Edits to a nanobody against a Clostridioides difficile diguanylate cyclase domain-containing protein

The target is a diguanylate cyclase domain-containing protein from Clostridioides difficile.

Target sequence, possibly a single domain: DIVIGEYIVLIEIDNLKMIKVYEGHNVVDKILCYFVSLLNKELINSTSIIRLGGDEFIVIFSSDVDKNYVYSQLEALRENFLKVFSKYKYLSFSYGVDTVKRNLKLTIVELDKKMYKNKKKFDKNDY

Starting nanobody, numbered sequentially along the chain: QVQLQESGGGLVQPGGSLRLSCAASGSISDMRYVGWYRQPPGKQREWVATILSSGKTYYADSVKGRFAISRDNAKNTVYLQMNDLKPEDTAVYYCNAFIGDIESWGQGTQVTVSS

Folding the sequences together gives this model.
Amino acid sequence: DIVIGEYIVLIEIDNLKMIKVYEGHNVVDKILCYFVSLLNKELINSTSIIRLGGDEFIVIFSSDVDKNYVYSQLEALRENFLKVFSKYKYLSFSYGVDTVKRNLKLTIVELDKKMYKNKKKFDKNDY
Amino acid sequence: QVQLQESGGGLVQPGGSLRLSCAASGSISDMRYVGWYRQPPGKQREWVATILSSGKTYYADSVKGRFAISRDNAKNTVYLQMNDLKPEDTAVYYCNAFIGDIESWGQGTQVTVSS
């Protein structure tokens, strides 16, 4: 169960559709399997992991952790993910962080906005 | 498995500084991150700072601006520079690292901030 005040993170894997087109389904499957493995192994104990779709995930952290700890864990995860799949330089993920509010639907809408904002900053170093 | 050993703790006056070291028995270039935690007397262990393999750093709000984490890959050592120490910083400080999926902890070093 999701608890009001816990940190909630929305994560989307970037450019997976493009990778599917150029590299095929098997490469996408490997990326997704490894990403799920990383989520389970690196964000353990204080987290719940919910897969919303093929490339979207929700991760919950306990309210008693520092917000900057949450960012440190997500960035460590990104560095490992990118190191393993360094061949695919377009591959990354974007995320938004917030606390769970009483209205969960609105919470997710605001998360999506934060995720998009982070994605724009990351993408400004055009290919 | 990598062994971690902290050093540099001690007794210091408020406003003083200490530099903690965490020496690893193996290469820290293989670590996803290295972090510092502390356990104040009678309290649960709490996160202090993290340094990523890229060199990016993160700090708990309670220490931001006063503490600086750094690493020296050639020496397989991570440092925690602690400035403007306060009685609230009194704790056993632990370093922690992940190598692959295996978490390693040091034995801890005592920091006491007292007049």

All structures and outcomes here are computed, so each verdict rests on a modelled interface and not on an experiment.

The first step makes the nanobody edits Tyr58→Thr/Asp101→Tyr. Tyr58, in CDR2, rests against target Tyr71, Ser72 and Glu75, while Asp101, in CDR3, forms a salt bridge with target Lys41. The variant is predicted to bind far more weakly, so the starting nanobody remains the working design. No reliable complex emerges, and the loss of the ring cannot be separated from that of the salt bridge.

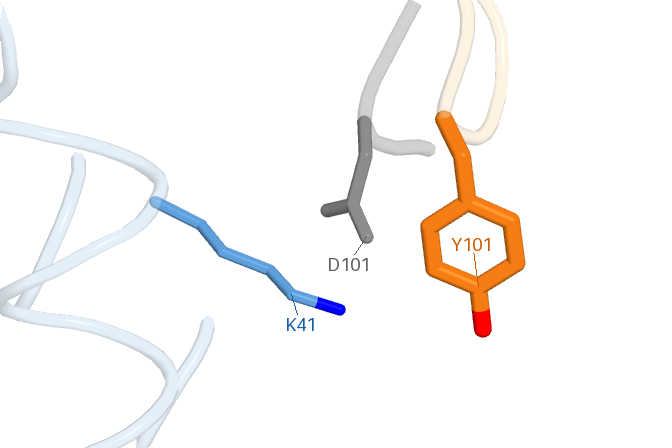
Asp101→Tyr overlaid on the earlier pose near target Lys41, with the old side chain gray, the new one orange and target residues blue. In every panel, a dashed line is a polar contact in that particular model; a bond that most other predictions lack is treated as absent in the text.

Step 2 is Ser29→Asn/Tyr58→Arg, changing a CDR1 serine with no lasting target contact and the same ring over target Tyr71, Ser72 and Glu75. A much weaker binder is expected, and its placement is uncertain. Position 58 is the likelier cause, since a flexible, charged chain may replace a flat ring poorly even near a glutamate.

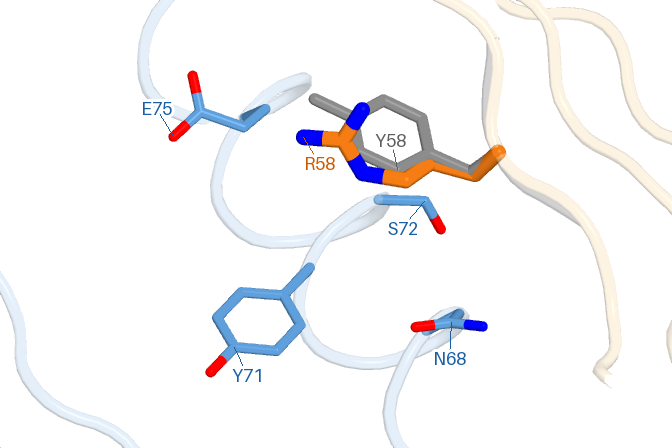
Tyr58→Arg on the earlier pose, with target Asn68, Tyr71, Ser72 and Glu75.

Step 3, Leu52→Met, alters a CDR2 residue lying against Glu75, Ala76 and Glu79 of a target helix. Predicted binding is far weaker, with no dependable pose. Both side chains are hydrophobic and similar in size, which suggests that leucine's branched shape matters.

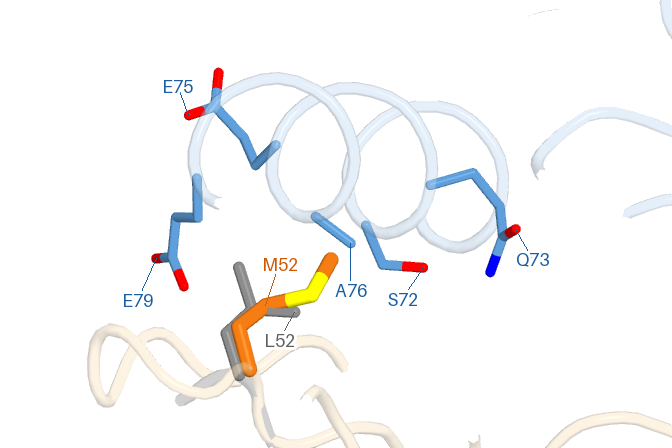
Leu52→Met on the earlier pose, with target Glu75, Ala76 and Glu79.

Step 4 tries Leu52→Phe at the same contact around target Ala76. This too is expected to be a much weaker binder, and it cannot be placed with confidence. A rigid ring may be too bulky so close to the helix.

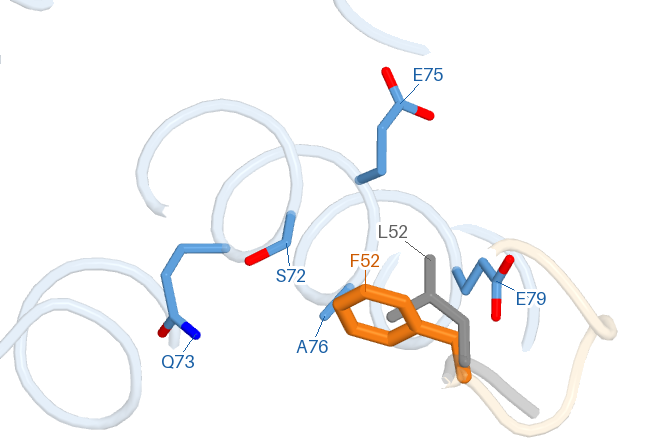
Leu52→Phe on the earlier pose, with target Glu75, Ala76 and Glu79.

Step 5 is Tyr59→Thr in CDR2, where the backbone hydrogen bonds to target Asn68. Predicted binding is about the same, and Tyr59 stays. Threonine keeps the bond, presumably because a main-chain contact depends little on the side chain.

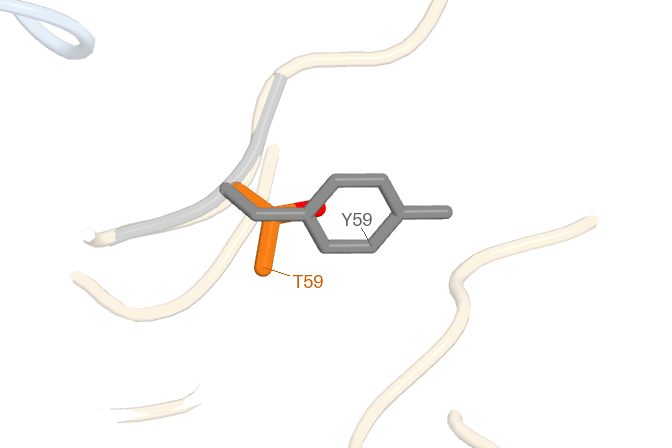
Tyr59→Thr, with no target residue near enough to be drawn.

Step 6 combines Arg32→Asp/Leu52→Met. Arg32, in CDR1, forms a salt bridge with target Glu42 and touches target Asn80, while Leu52 covers the patch around target Ala76. The pair is predicted to bind far more weakly and gives no trustworthy complex. Aspartate might repel Glu42, but the methionine alone already causes a large loss.

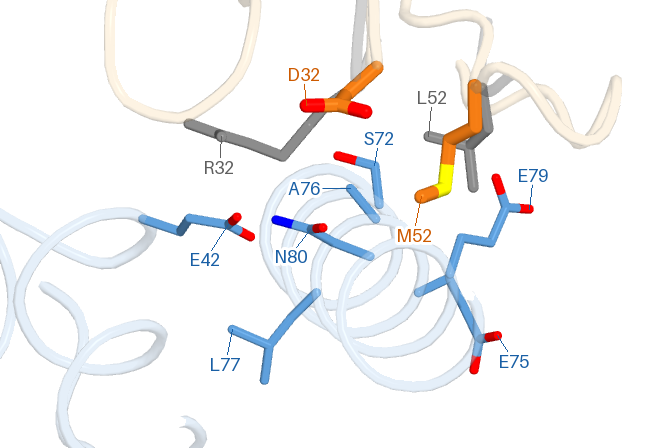
Arg32→Asp/Leu52→Met on the earlier pose, with target Glu42, Ala76, Glu79 and Asn80.

Step 7, Tyr58→Phe, removes the hydroxyl from the ring that meets target Tyr71, Ser72 and Glu75. The variant is expected to be a stronger binder and becomes the working design. Phenylalanine touches the same three residues, so the contacts do not explain the gain, though the ring appears sufficient for this packing.

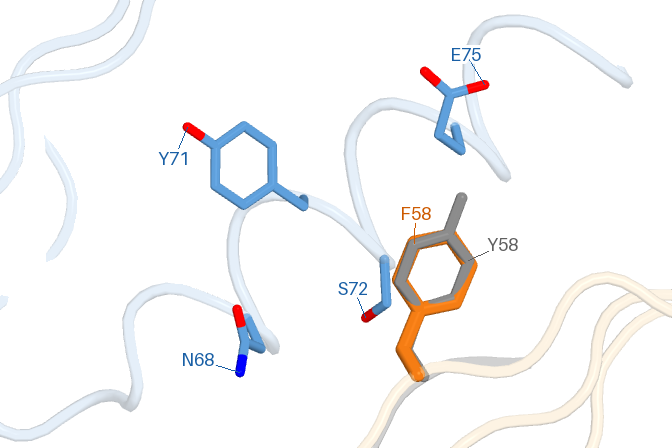
Tyr58→Phe beside target Asn68, Tyr71, Ser72 and Glu75.

Step 8 makes Ser54→Arg/Lys56→Arg in CDR2. Ser54 hydrogen bonds to target Glu79, and Lys56 pairs with target Glu75. The result is predicted to bind more weakly and is set aside. Arg56 preserves the salt bridge, whereas Arg54 only leans on Glu79. The lost hydrogen bond is a plausible cause, and extra positive charge apparently does not make up for it.

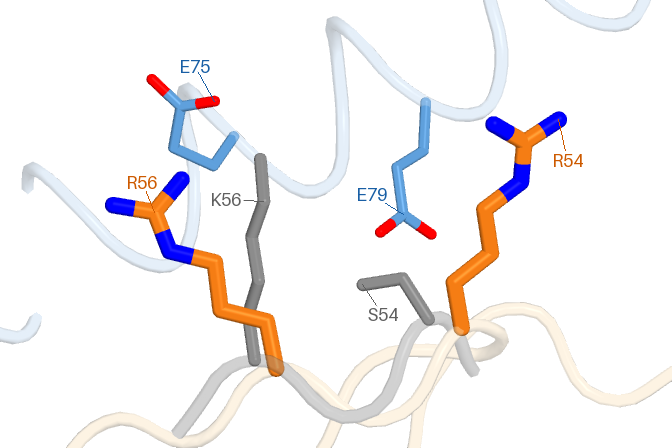
Ser54→Arg/Lys56→Arg beside target Glu75 and Glu79.

In step 9, Arg32→Asn replaces the salt-bridge partner of target Glu42. Expected binding is essentially unchanged, and the edit is not kept. Asparagine hydrogen bonds to the same glutamate, suggesting that this position does not require a charge.

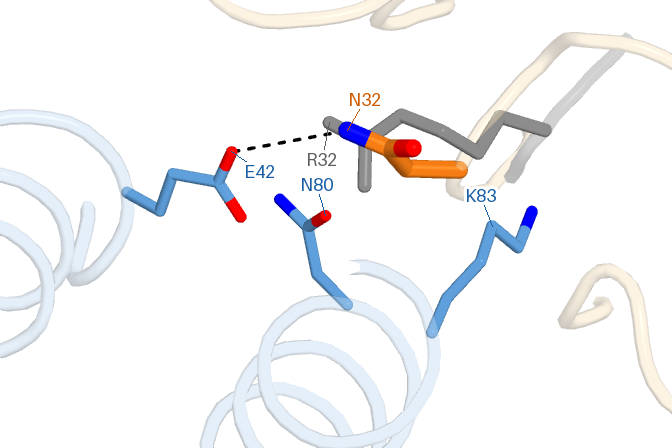
Arg32→Asn beside target Glu42, Asn80 and Lys83.

Step 10, Ser54→Pro, returns to the serine bonded to target Glu79. This variant is predicted to bind far more weakly, and its position on the target is unresolved. Proline has neither a hydroxyl nor a backbone NH to offer the carboxylate, and it may also distort the loop.

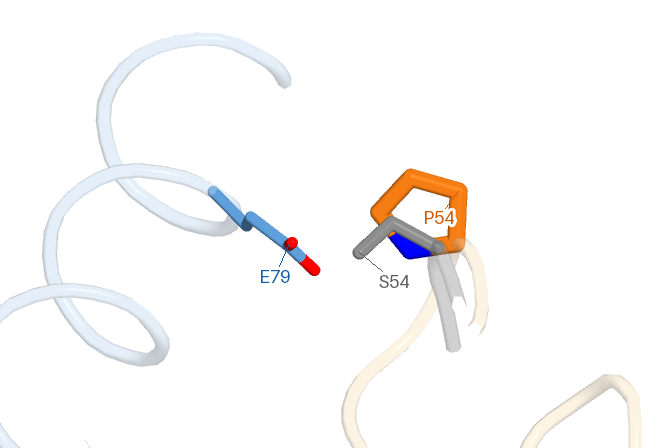
Ser54→Pro on the earlier pose, with target Glu79.

Step 11 joins Leu52→Phe/Ser54→Arg, changing both the leucine over target Glu75, Ala76 and Glu79 and the serine bonded to Glu79. A far weaker binder is expected, again without a reliable pose. This agrees with step 4, where the phenylalanine alone is enough for a large loss.

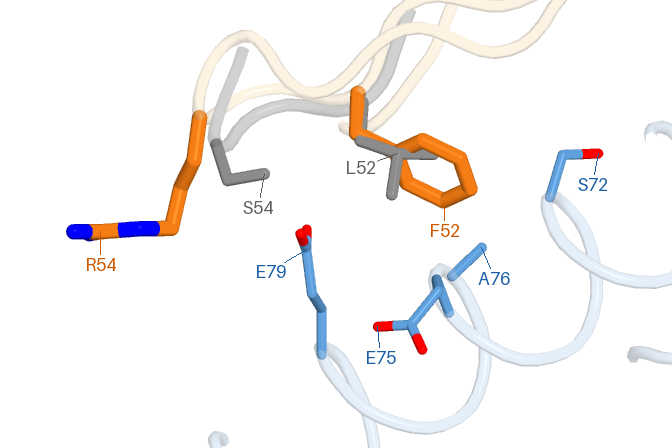
Leu52→Phe/Ser54→Arg on the earlier pose, with target Ser72, Glu75, Ala76 and Glu79.

Step 12 is Arg32→Trp/Asp101→Gly. Arg32 pairs with target Glu42, while Asp101 has no persistent partner in the current working design. The variant is predicted to bind more tightly, and both edits are carried forward. Trp32 lies against target Leu38, Glu42 and Asn80, and Gly101 makes no stable contact. The broad indole may add packing, while glycine may relax CDR3 or remove an unhelpful charge near Glu42. Neither edit is tested alone.

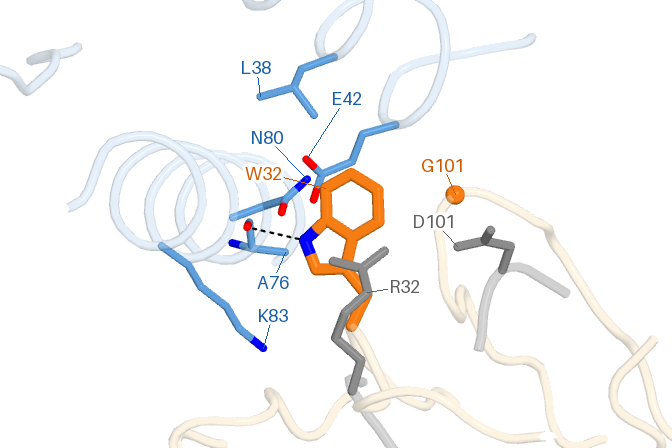
Arg32→Trp/Asp101→Gly with target Leu38, Glu42 and Asn80.

Step 13, Phe98→Arg, changes a CDR3 ring that sits against target Glu42. It is expected to give a stronger binder and joins the working design. Arg98 forms a salt bridge with Glu42, hydrogen bonds to that residue's backbone and contacts target Ile44. Nanobody Gly101 also gains a backbone hydrogen bond to Glu42. Giving the glutamate polar partners in place of a nonpolar ring probably accounts for the gain.

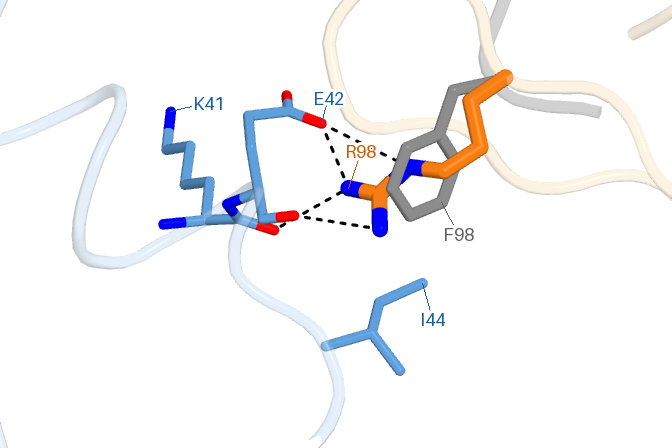
Phe98→Arg beside target Lys41, Glu42 and Ile44.

Step 14 makes Tyr33→Gln/Phe58→Asn. Tyr33, in CDR1, grazes target Gln73 and Ala76, and Phe58 covers target Tyr71, Ser72 and Glu75. Binding is predicted to be much weaker. Gln33 retains the faint contacts, but Asn58 reaches only Ser72, and nanobody Thr50 loses its own contact with that serine. This points to the missing ring at 58, although the two edits are not separated.

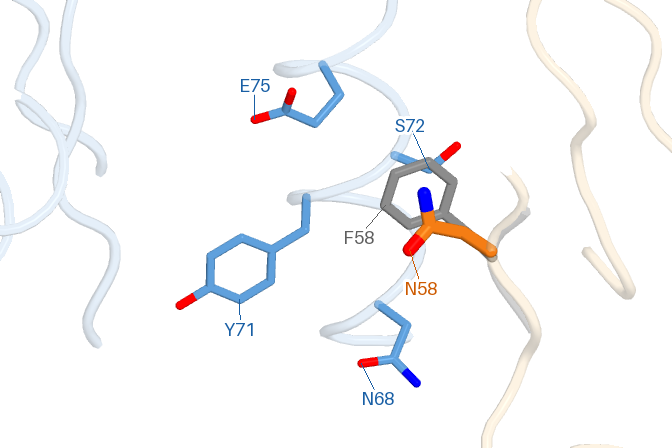
Phe58→Asn beside target Asn68, Tyr71, Ser72 and Glu75.

Step 15, Leu52→Tyr, revisits the contact with target Glu75, Ala76 and Glu79. The variant is expected to be a far weaker binder, and no convincing complex results. As with methionine and phenylalanine, the likely problem is a poor fit in a space that suits leucine.

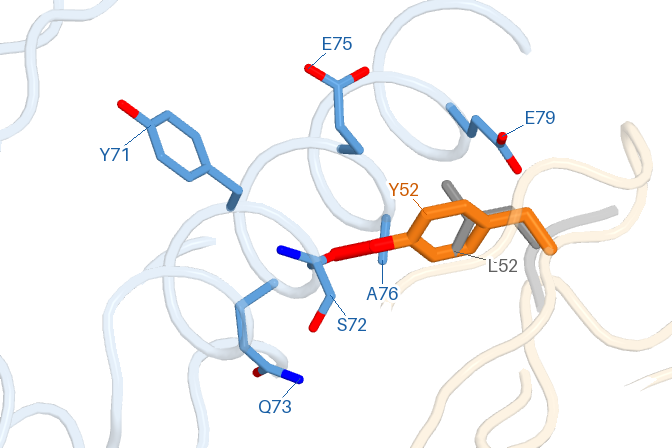
Leu52→Tyr on the earlier pose, with target Glu75, Ala76 and Glu79.

Step 16 is Phe58→Tyr/Gly100→Leu. Phe58 rests on target Tyr71, Ser72 and Glu75, and Gly100, in CDR3, just brushes target Glu42. Predicted binding hardly moves, so the working design stands. Tyr58 keeps the ring contacts, Leu100 lightly touches target Glu42 and Asn80, and nanobody Trp32 loses contact with Glu42. Given step 7, either leucine offsets the restored hydroxyl or the hydroxyl matters less in this background.

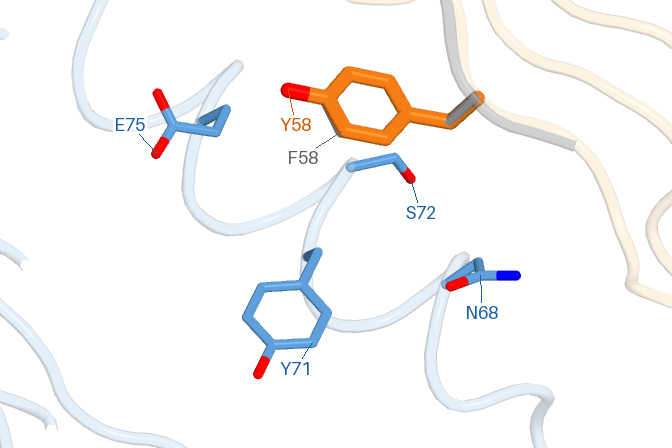
Phe58→Tyr beside target Asn68, Tyr71, Ser72 and Glu75.

Step 17, Glu103→Gln, neutralizes a CDR3 residue in marginal contact with target Ile44. The variant is expected to bind about equally well and is not adopted. Glutamine makes the same slight contact, so charge seems unimportant at this edge.

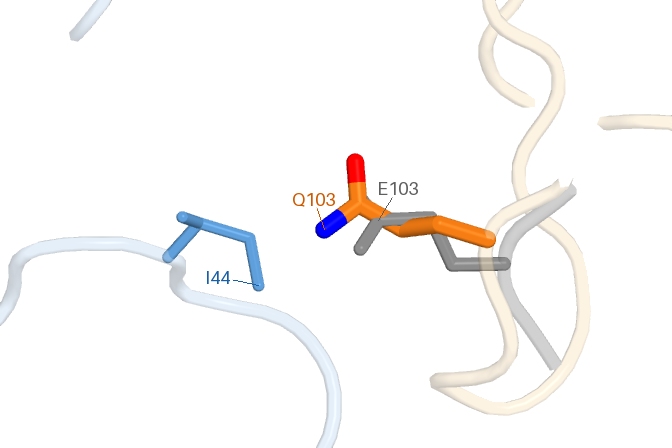
Glu103→Gln beside target Ile44.

The best design overall is that of step 13, carrying Arg32→Trp/Tyr58→Phe/Phe98→Arg/Asp101→Gly. It is predicted to bind far more tightly than the starting nanobody, and its interface is modelled with confidence.

Final sequence: QVQLQESGGGLVQPGGSLRLSCAASGSISDMWYVGWYRQPPGKQREWVATILSSGKTFYADSVKGRFAISRDNAKNTVYLQMNDLKPEDTAVYYCNARIGGIESWGQGTQVTVSS

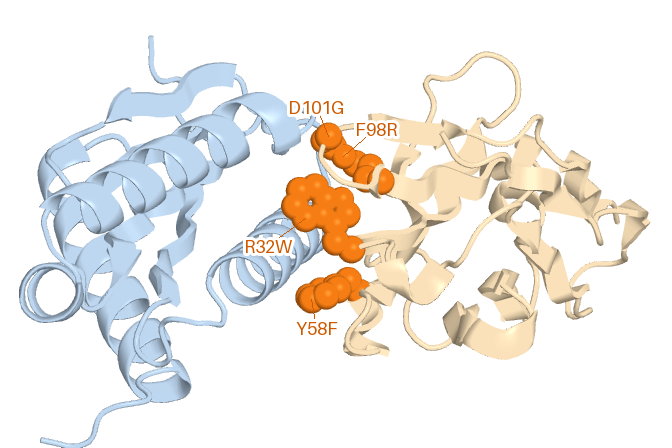
The final complex, with the target pale blue, the nanobody pale orange and side chains that differ from the start as orange spheres.

The predictions favor a binder whose CDR2 fits closely along the target helix from Tyr71 to Glu79. That means leucine at nanobody position 52 and an aromatic ring at 58, where phenylalanine does at least as well as tyrosine. Small hydrogen-bond donors, Ser53 and Ser54, engage target Glu79, and a positive side chain at 56 pairs with target Glu75. Nanobody Trp47, Thr50 and Asp61, none of them edited, and the backbone of residue 59 extend the interface over target Asp66, Asn68, Tyr69 and Ser72.

Around target Glu42, the favored combination is arginine at nanobody position 98 with tryptophan at 32 and glycine at 101. Positions 59 and 103 tolerate the replacements tried. The predictions argue against methionine or aromatic residues at 52 and proline at 54. On the evidence of combined edits only, they also disfavor arginine at 54 and nonaromatic polar side chains at 58.